The target is an FlgD Ig-like domain-containing protein from Candidatus Coatesbacteria: MMRIAFVLLVVMTPLAWANSMPEITGHGFAYPTPWVCGDGELTFRLETIWELPSPIVFVVIDTAGDEVIRVEGGPAGAQSIYGYSFFFEAVWDGRNADGRLVAPGTYICYVEGVSDSAFRFIVTR

The starting binder is a nanobody, numbered sequentially along its chain: QVQLQESGGGLVQAGGSLRLSCAASGSLKNALFIDWDRQAPGKQRELVATINGAGETMYADSVKGRFTISRDNAKNTVYLQMNSLKPEDTAVYYCNAFILENGRHVKAYWGQGTQVTVSS

The two are predicted to dock like this:
Amino acid sequence: MMRIAFVLLVVMTPLAWANSMPEITGHGFAYPTPWVCGDGELTFRLETIWELPSPIVFVVIDTAGDEVIRVEGGPAGAQSIYGYSFFFEAVWDGRNADGRLVAPGTYICYVEGVSDSAFRFIVTR
Amino acid sequence: QVQLQESGGGLVQAGGSLRLSCAASGSLKNALFIDWDRQAPGKQRELVATINGAGETMYADSVKGRFTISRDNAKNTVYLQMNSLKPEDTAVYYCNAFILENGRHVKAYWGQGTQVTVSS
């Protein structure tokens, strides 16, 4: 079973504790979608029960899996829209890291460090 | 590096059923999305069904109620159950996955496709 009671307790406790810790999760989405590139701004939003340190990072990737941009977001004010405790937003102008407008298509966004936050959104022209 | 291999395609009569499988050579546990796409001759590739890490599913309108995506993480396999097949479902079906690796980088993986042919 264990090498010694003390050592087994130490080994089992960190692994069991780590495996039982709640995942930091959240519900991510964008609006509007579809978004007409260059017609106003696209907003990324995360709603969650977790208080997260600011800034949070929305990561945009294309369907080839290549990173398009990282967009920092912060708290979206004090309003509770769906009864969640915390929500965060970032605004994106549709430009990649080189400053060029992205091509029309489907994109993926997720929030770094937040499980189940990934969503798809559509950019049109 | 993860390799995806589709199987289960073939010839079936309209109204029939097929189950496609997508076997991964590595873990699908951290996949943001696992998709079934299809491409018919002369048409653009289209998303048919998707499942995310939380198990939530979405379907193209053309297949809702007939197709079901599911996953078995213990077997690193994703399935597409196709019922009530129509000739319009004839296409090469592709499995692909967007996997978050090392907590920081997403990588896309694509299978080679499996042919589904639905005869009238």

All structures and binding outcomes described here are computed, and none has been measured.

## Round 1: F98V and L100R

Together, the CDR3 replacements F98V and L100R are predicted to be strongly deleterious. In the starting design, F98 rests against target T63 and I108, and L100 against target Y110. The variant has no reliable binding pose. Shrinking one hydrophobic side chain and charging the other probably disrupts this packing, though their effects cannot be separated.

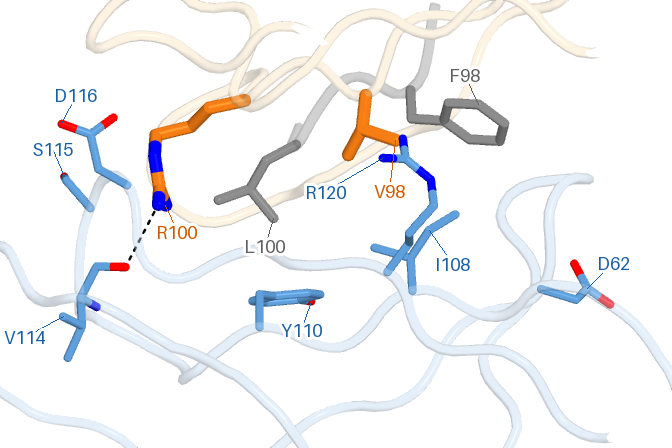
F98V and L100R near target I108, Y110 and D116, with old side chains gray, new ones orange and target residues blue. Dashes in these pictures mark polar contacts in a single prediction; the text counts only contacts that most of the models share.

## Round 2: F33A

F33A, in CDR1, is predicted to be strongly deleterious. The starting design's F33 ring lies against target I108, A118, F119 and R120. With alanine, no dependable pose emerges, plausibly because a methyl group leaves most of that surface uncovered.

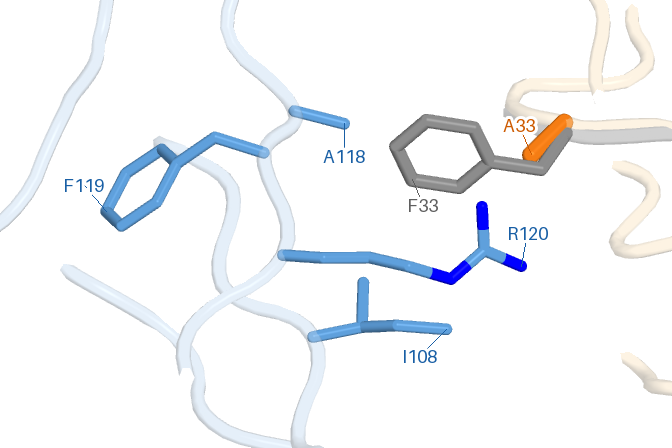
F33A overlaid on the earlier pose, with target I108, A118, F119 and R120.

## Round 3: F33V

For F33V, the prediction is strongly deleterious, with no credible pose. Valine is hydrophobic, but it is short and branches next to the backbone. It may lack the reach to cover target I108 and A118 as phenylalanine does.

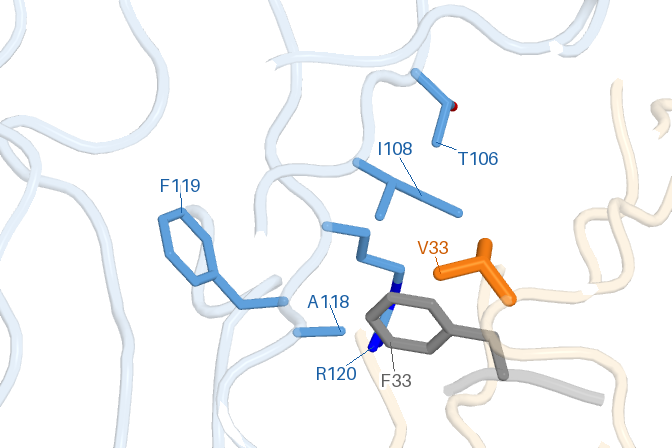
F33V with target T106, I108, A118, F119 and R120.

## Round 4: F33Q and A108S

Pairing F33Q with A108S in CDR3 is predicted to be strongly deleterious, and the pose is unresolved. Binder A108 only grazes the target's T63–G65 loop, so it has little contact to lose. The likelier cause is the polar amide placed where F33 meets largely nonpolar surface, although neither replacement is tested alone.

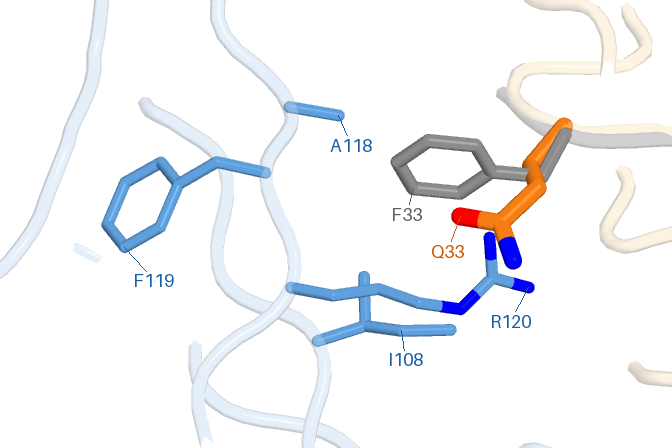
F33Q overlaid on the earlier pose, with target I108, A118, F119 and R120.

## Round 5: F33V and R104V

F33V combined with R104V in CDR3 is predicted to be strongly deleterious. Binder R104 makes backbone hydrogen bonds with target R70 and Y110, which valine could in principle keep, but the variant gives no reliable pose. Since F33V does that by itself, little is learned about position 104.

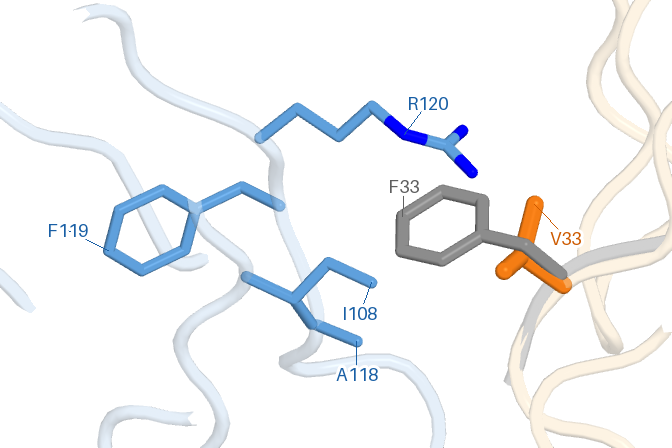
F33V overlaid on the earlier pose, with target I108, A118, F119 and R120.

## Round 6: L32I

The CDR1 replacement L32I is predicted to be beneficial, and the variant becomes the current lead. Leucine touches target Y110 and A118, whereas isoleucine touches only A118. Size and hydrophobicity are preserved, and the contacts do not explain the gain.

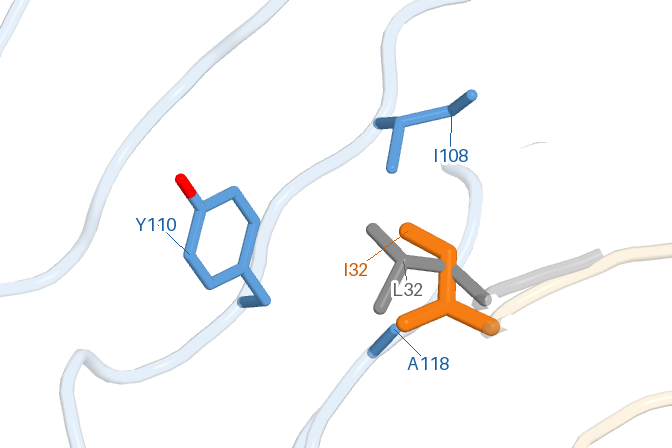
L32I with target I108, Y110 and A118.

## Round 7: I32D and V106S

Against the current lead, I32D with V106S is predicted to be strongly deleterious. Binder I32 sits on target A118, and V106 in CDR3 on target I61 and Y110. Both replacements put polar groups onto hydrophobic surface, where shedding water is costly. Either could account for the loss of a dependable pose.

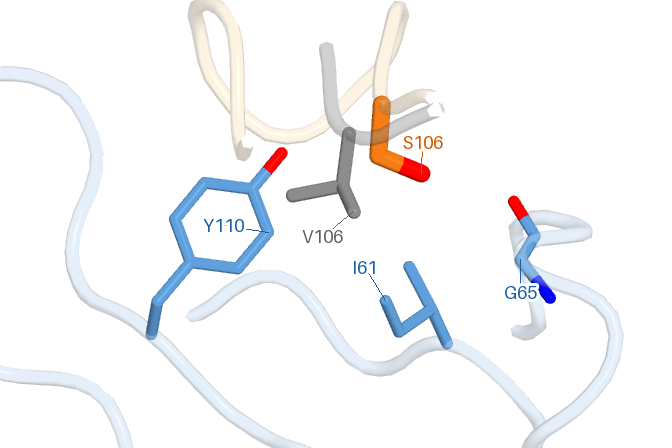
V106S overlaid on the earlier pose, with target I61, G65 and Y110.

## Round 8: I32F

I32F is predicted to be strongly deleterious. The ring keeps isoleucine's contact with target A118 and adds target I108 and Y110, but the backbone hydrogen bond between binder R104 and target R70 disappears. The extra bulk may disturb the neighboring CDR3, so broader contact need not mean a better fit.

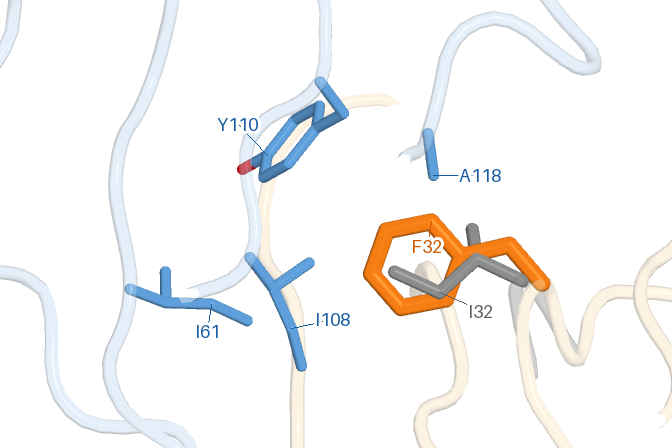
I32F with target I61, I108, Y110 and A118.

## Round 9: D35H

D35H, in CDR1, is predicted to be strongly deleterious. In the current lead, D35 forms a salt bridge with target R120. Histidine is bulkier and offers no negative charge, and the absence of a credible pose suggests that this pairing anchors the interface.

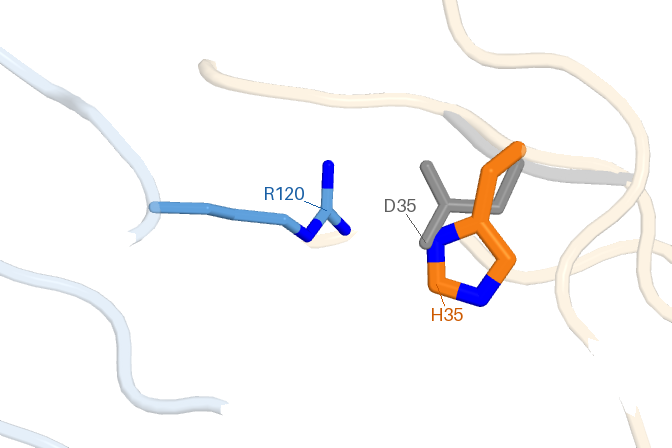
D35H overlaid on the earlier pose, with target R120.

## Round 10: F98N and L100Q

The prediction for F98N with L100Q is strongly deleterious, without a trustworthy pose. Polar amides take the place of the side chains covering target T63, I108 and Y110. Together with round 1, this suggests that at least one of these binder positions needs hydrophobic bulk.

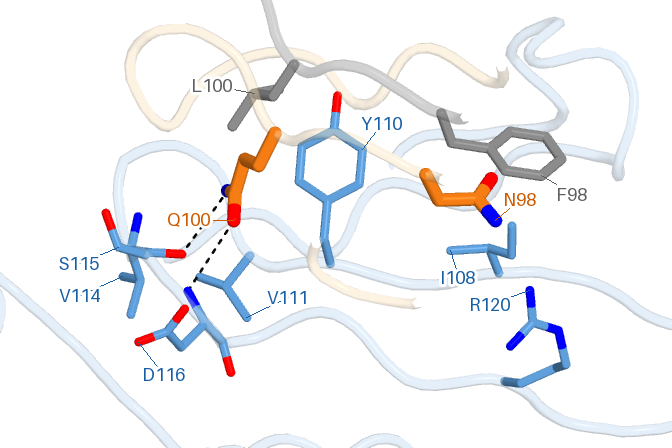
F98N and L100Q near target I108, Y110 and D116.

## Round 11: F33L and A108R

F33L together with A108R is predicted to be beneficial, and both enter the current lead. L33 retains the contacts with target I108, A118 and R120, giving up F119. Where A108 only brushed target A64 and G65, R108 hydrogen-bonds to the backbone of target T63, although it brings a positive charge near target R120.

Elsewhere, binder I32 meets target Y110, framework L47 meets target R120, and N52 in CDR2 bonds to the backbone of target D116. Binder R104 loses its backbone bond with target Y110. This round alone cannot divide the credit between the replacements.

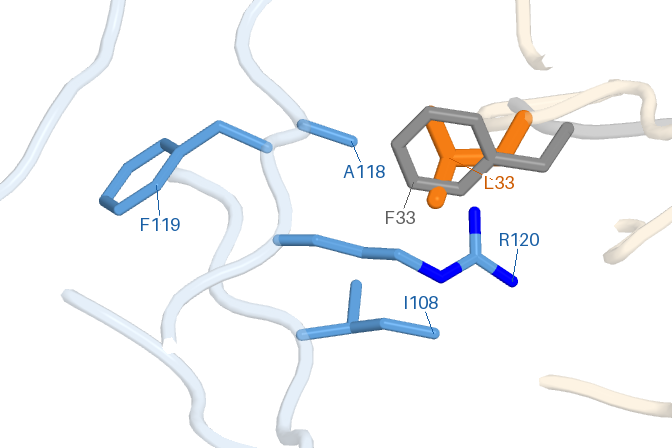
F33L with target I108, A118, F119 and R120.

## Round 12: G53L and R108L

Combining G53L in CDR2 with R108L is predicted to be strongly deleterious, leaving no reliable pose. Binder G53 lightly contacts target D116, and a leucine may crowd that loop. At binder position 108, leucine cannot supply arginine's hydrogen bond to target T63. Either change could be responsible.

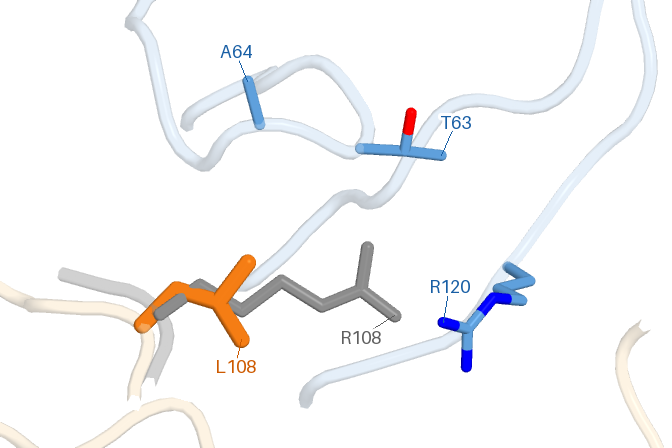
R108L overlaid on the earlier pose, with target T63, A64 and R120.

## Round 13: L33P

L33P is predicted to be strongly deleterious, and no convincing pose is found. Proline probably cannot reach across target I108, A118 and R120 as leucine does. It also constrains the backbone and removes its amide hydrogen, which may distort CDR1.

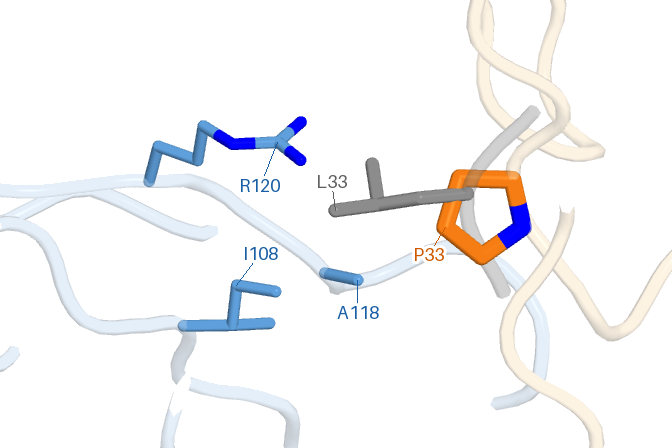
L33P overlaid on the earlier pose, with target I108, A118 and R120.

## Round 14: I32L

Restoring leucine with I32L is predicted to be beneficial, and this variant becomes the current lead. Binder residue 32 keeps its contact with target Y110 and trades target A118 for S115. The preference is the reverse of round 6, perhaps because L33 and R108 have changed the fit. A replacement can be worth revisiting once other positions change.

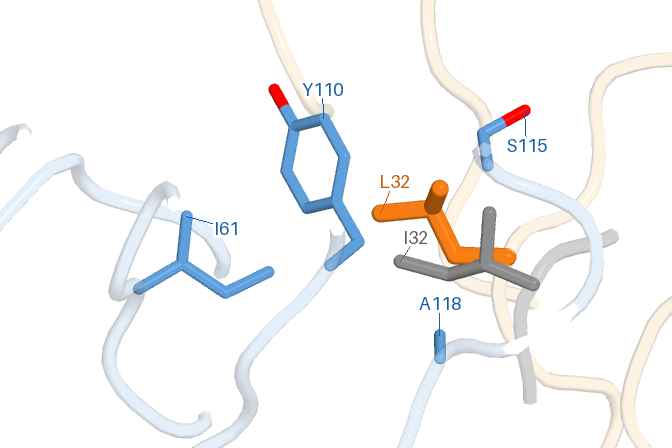
I32L with target I61, Y110, S115 and A118.

## Round 15: R108A

The reversion R108A is predicted to be strongly deleterious. Alanine loses the hydrogen bond to target T63 and merely skims target A64 and G65. Binder L33 gains contact with target F119, but CDR2 loses the T50 hydrogen bond to target R120, the A54 backbone bond to target D116, and E56 packing against target H27.

This single replacement isolates the value of arginine in the current lead. Its hold on the T63 loop appears to steady distant contacts and outweigh any charge repulsion.

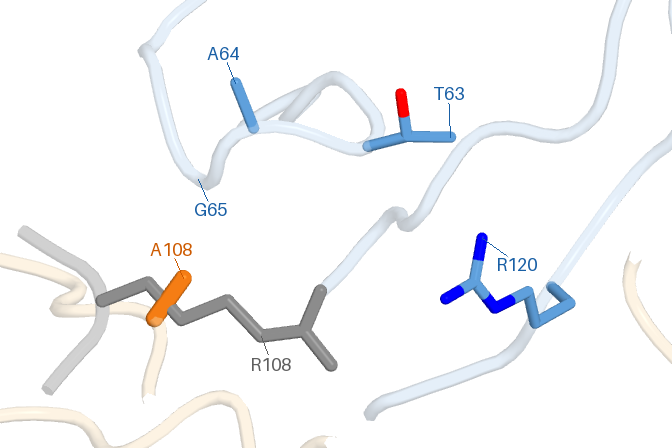
R108A with target T63, A64, G65 and R120.

## Round 16: T50R and A54T

In CDR2, T50R with A54T is predicted to be strongly deleterious. Binder T50 hydrogen-bonds to target R120, while A54 nestles against target D116 and bonds with it backbone to backbone. The variant has no dependable pose. Arginine could repel R120 and threonine could crowd D116, but the pair does not show which matters.

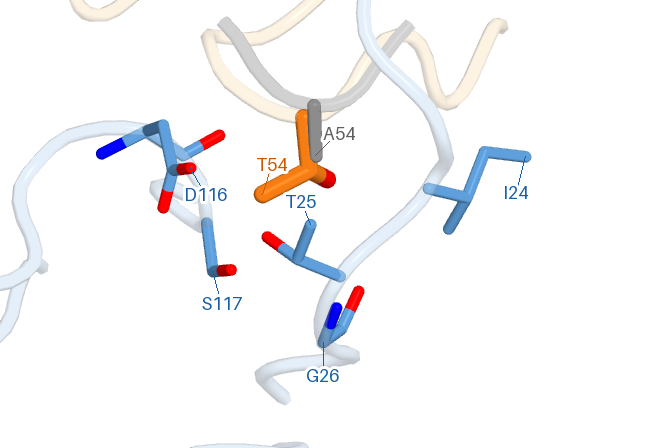
A54T overlaid on the earlier pose, with target G26, D116 and S117.

## Round 17: R108V

For R108V, the predicted effect is strongly deleterious. Valine makes only glancing contact with target A64 and G65 and cannot bond to T63. The pose shifts, and binder T50 and A54 lose their hydrogen bonds to target R120 and D116. As with alanine, the missing feature seems to be a long hydrogen-bond donor.

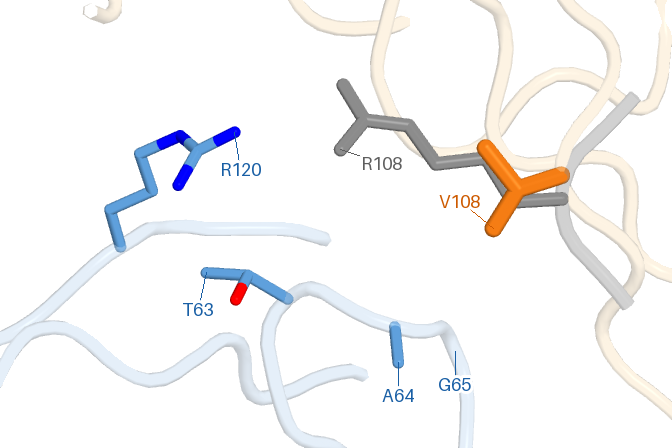
R108V with target T63, A64, G65 and R120.

## Round 18: E56W

The CDR2 replacement E56W is predicted to be deleterious. Like glutamate, tryptophan touches and hydrogen-bonds to target H27, and it also reaches target Y82. Binder K29 gains a salt bridge with target E23, but the backbone bond between binder A54 and target D116 is lost. The large ring may pull CDR2 out of place, so E56 stays.

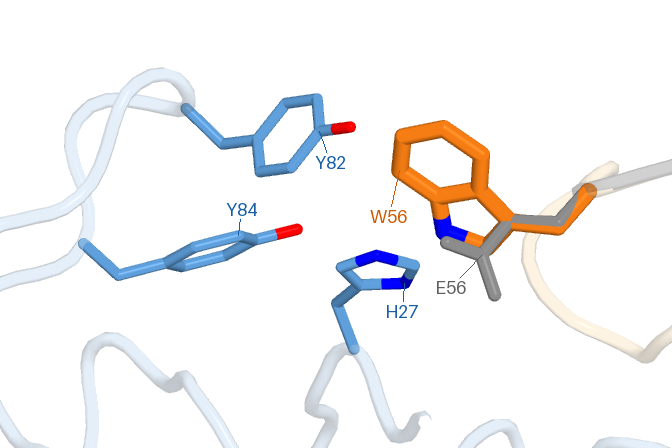
E56W with target H27, Y82 and Y84, showing the old binder overlaid on the new pose.

## What the predictions favor

The best design is the lead from round 14, which differs from the start by F33L and A108R. It is predicted to bind far better, with a confidently modelled interface.

Its sequence is: QVQLQESGGGLVQAGGSLRLSCAASGSLKNALLIDWDRQAPGKQRELVATINGAGETMYADSVKGRFTISRDNAKNTVYLQMNSLKPEDTAVYYCNAFILENGRHVKRYWGQGTQVTVSS

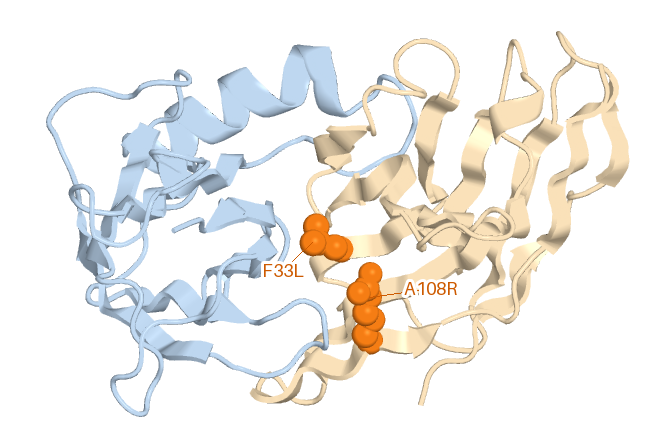
The final complex, with the target pale blue, the binder pale orange and side chains that differ from the start as orange spheres.

The predictions favor hydrophobic cover for the target's strand residues I61, I108 and Y110, supplied by binder L32, L33, F98, L100 and V106. Position 32 suits leucine or isoleucine, depending on context, and position 33 suits leucine or phenylalanine. The evidence for keeping 98, 100 and 106 hydrophobic comes only from paired replacements.

Around this core, the predictions favor specific polar partners. Target R120 takes an acidic side chain at binder position 35 and a hydroxyl at 50. Binder N52 and the small G53 and A54 hydrogen-bond to the backbone of the target's D116 loop, E56 meets target H27, and the long R108 reaches the backbone of target T63.

The changes to avoid are short side chains or proline at binder position 33, polar groups in the hydrophobic core, loss of the charge at 35, and nonpolar substitutes for R108. Large aromatic rings at 32 or 56 are also disfavored: they add local contacts while backbone hydrogen bonds are lost elsewhere.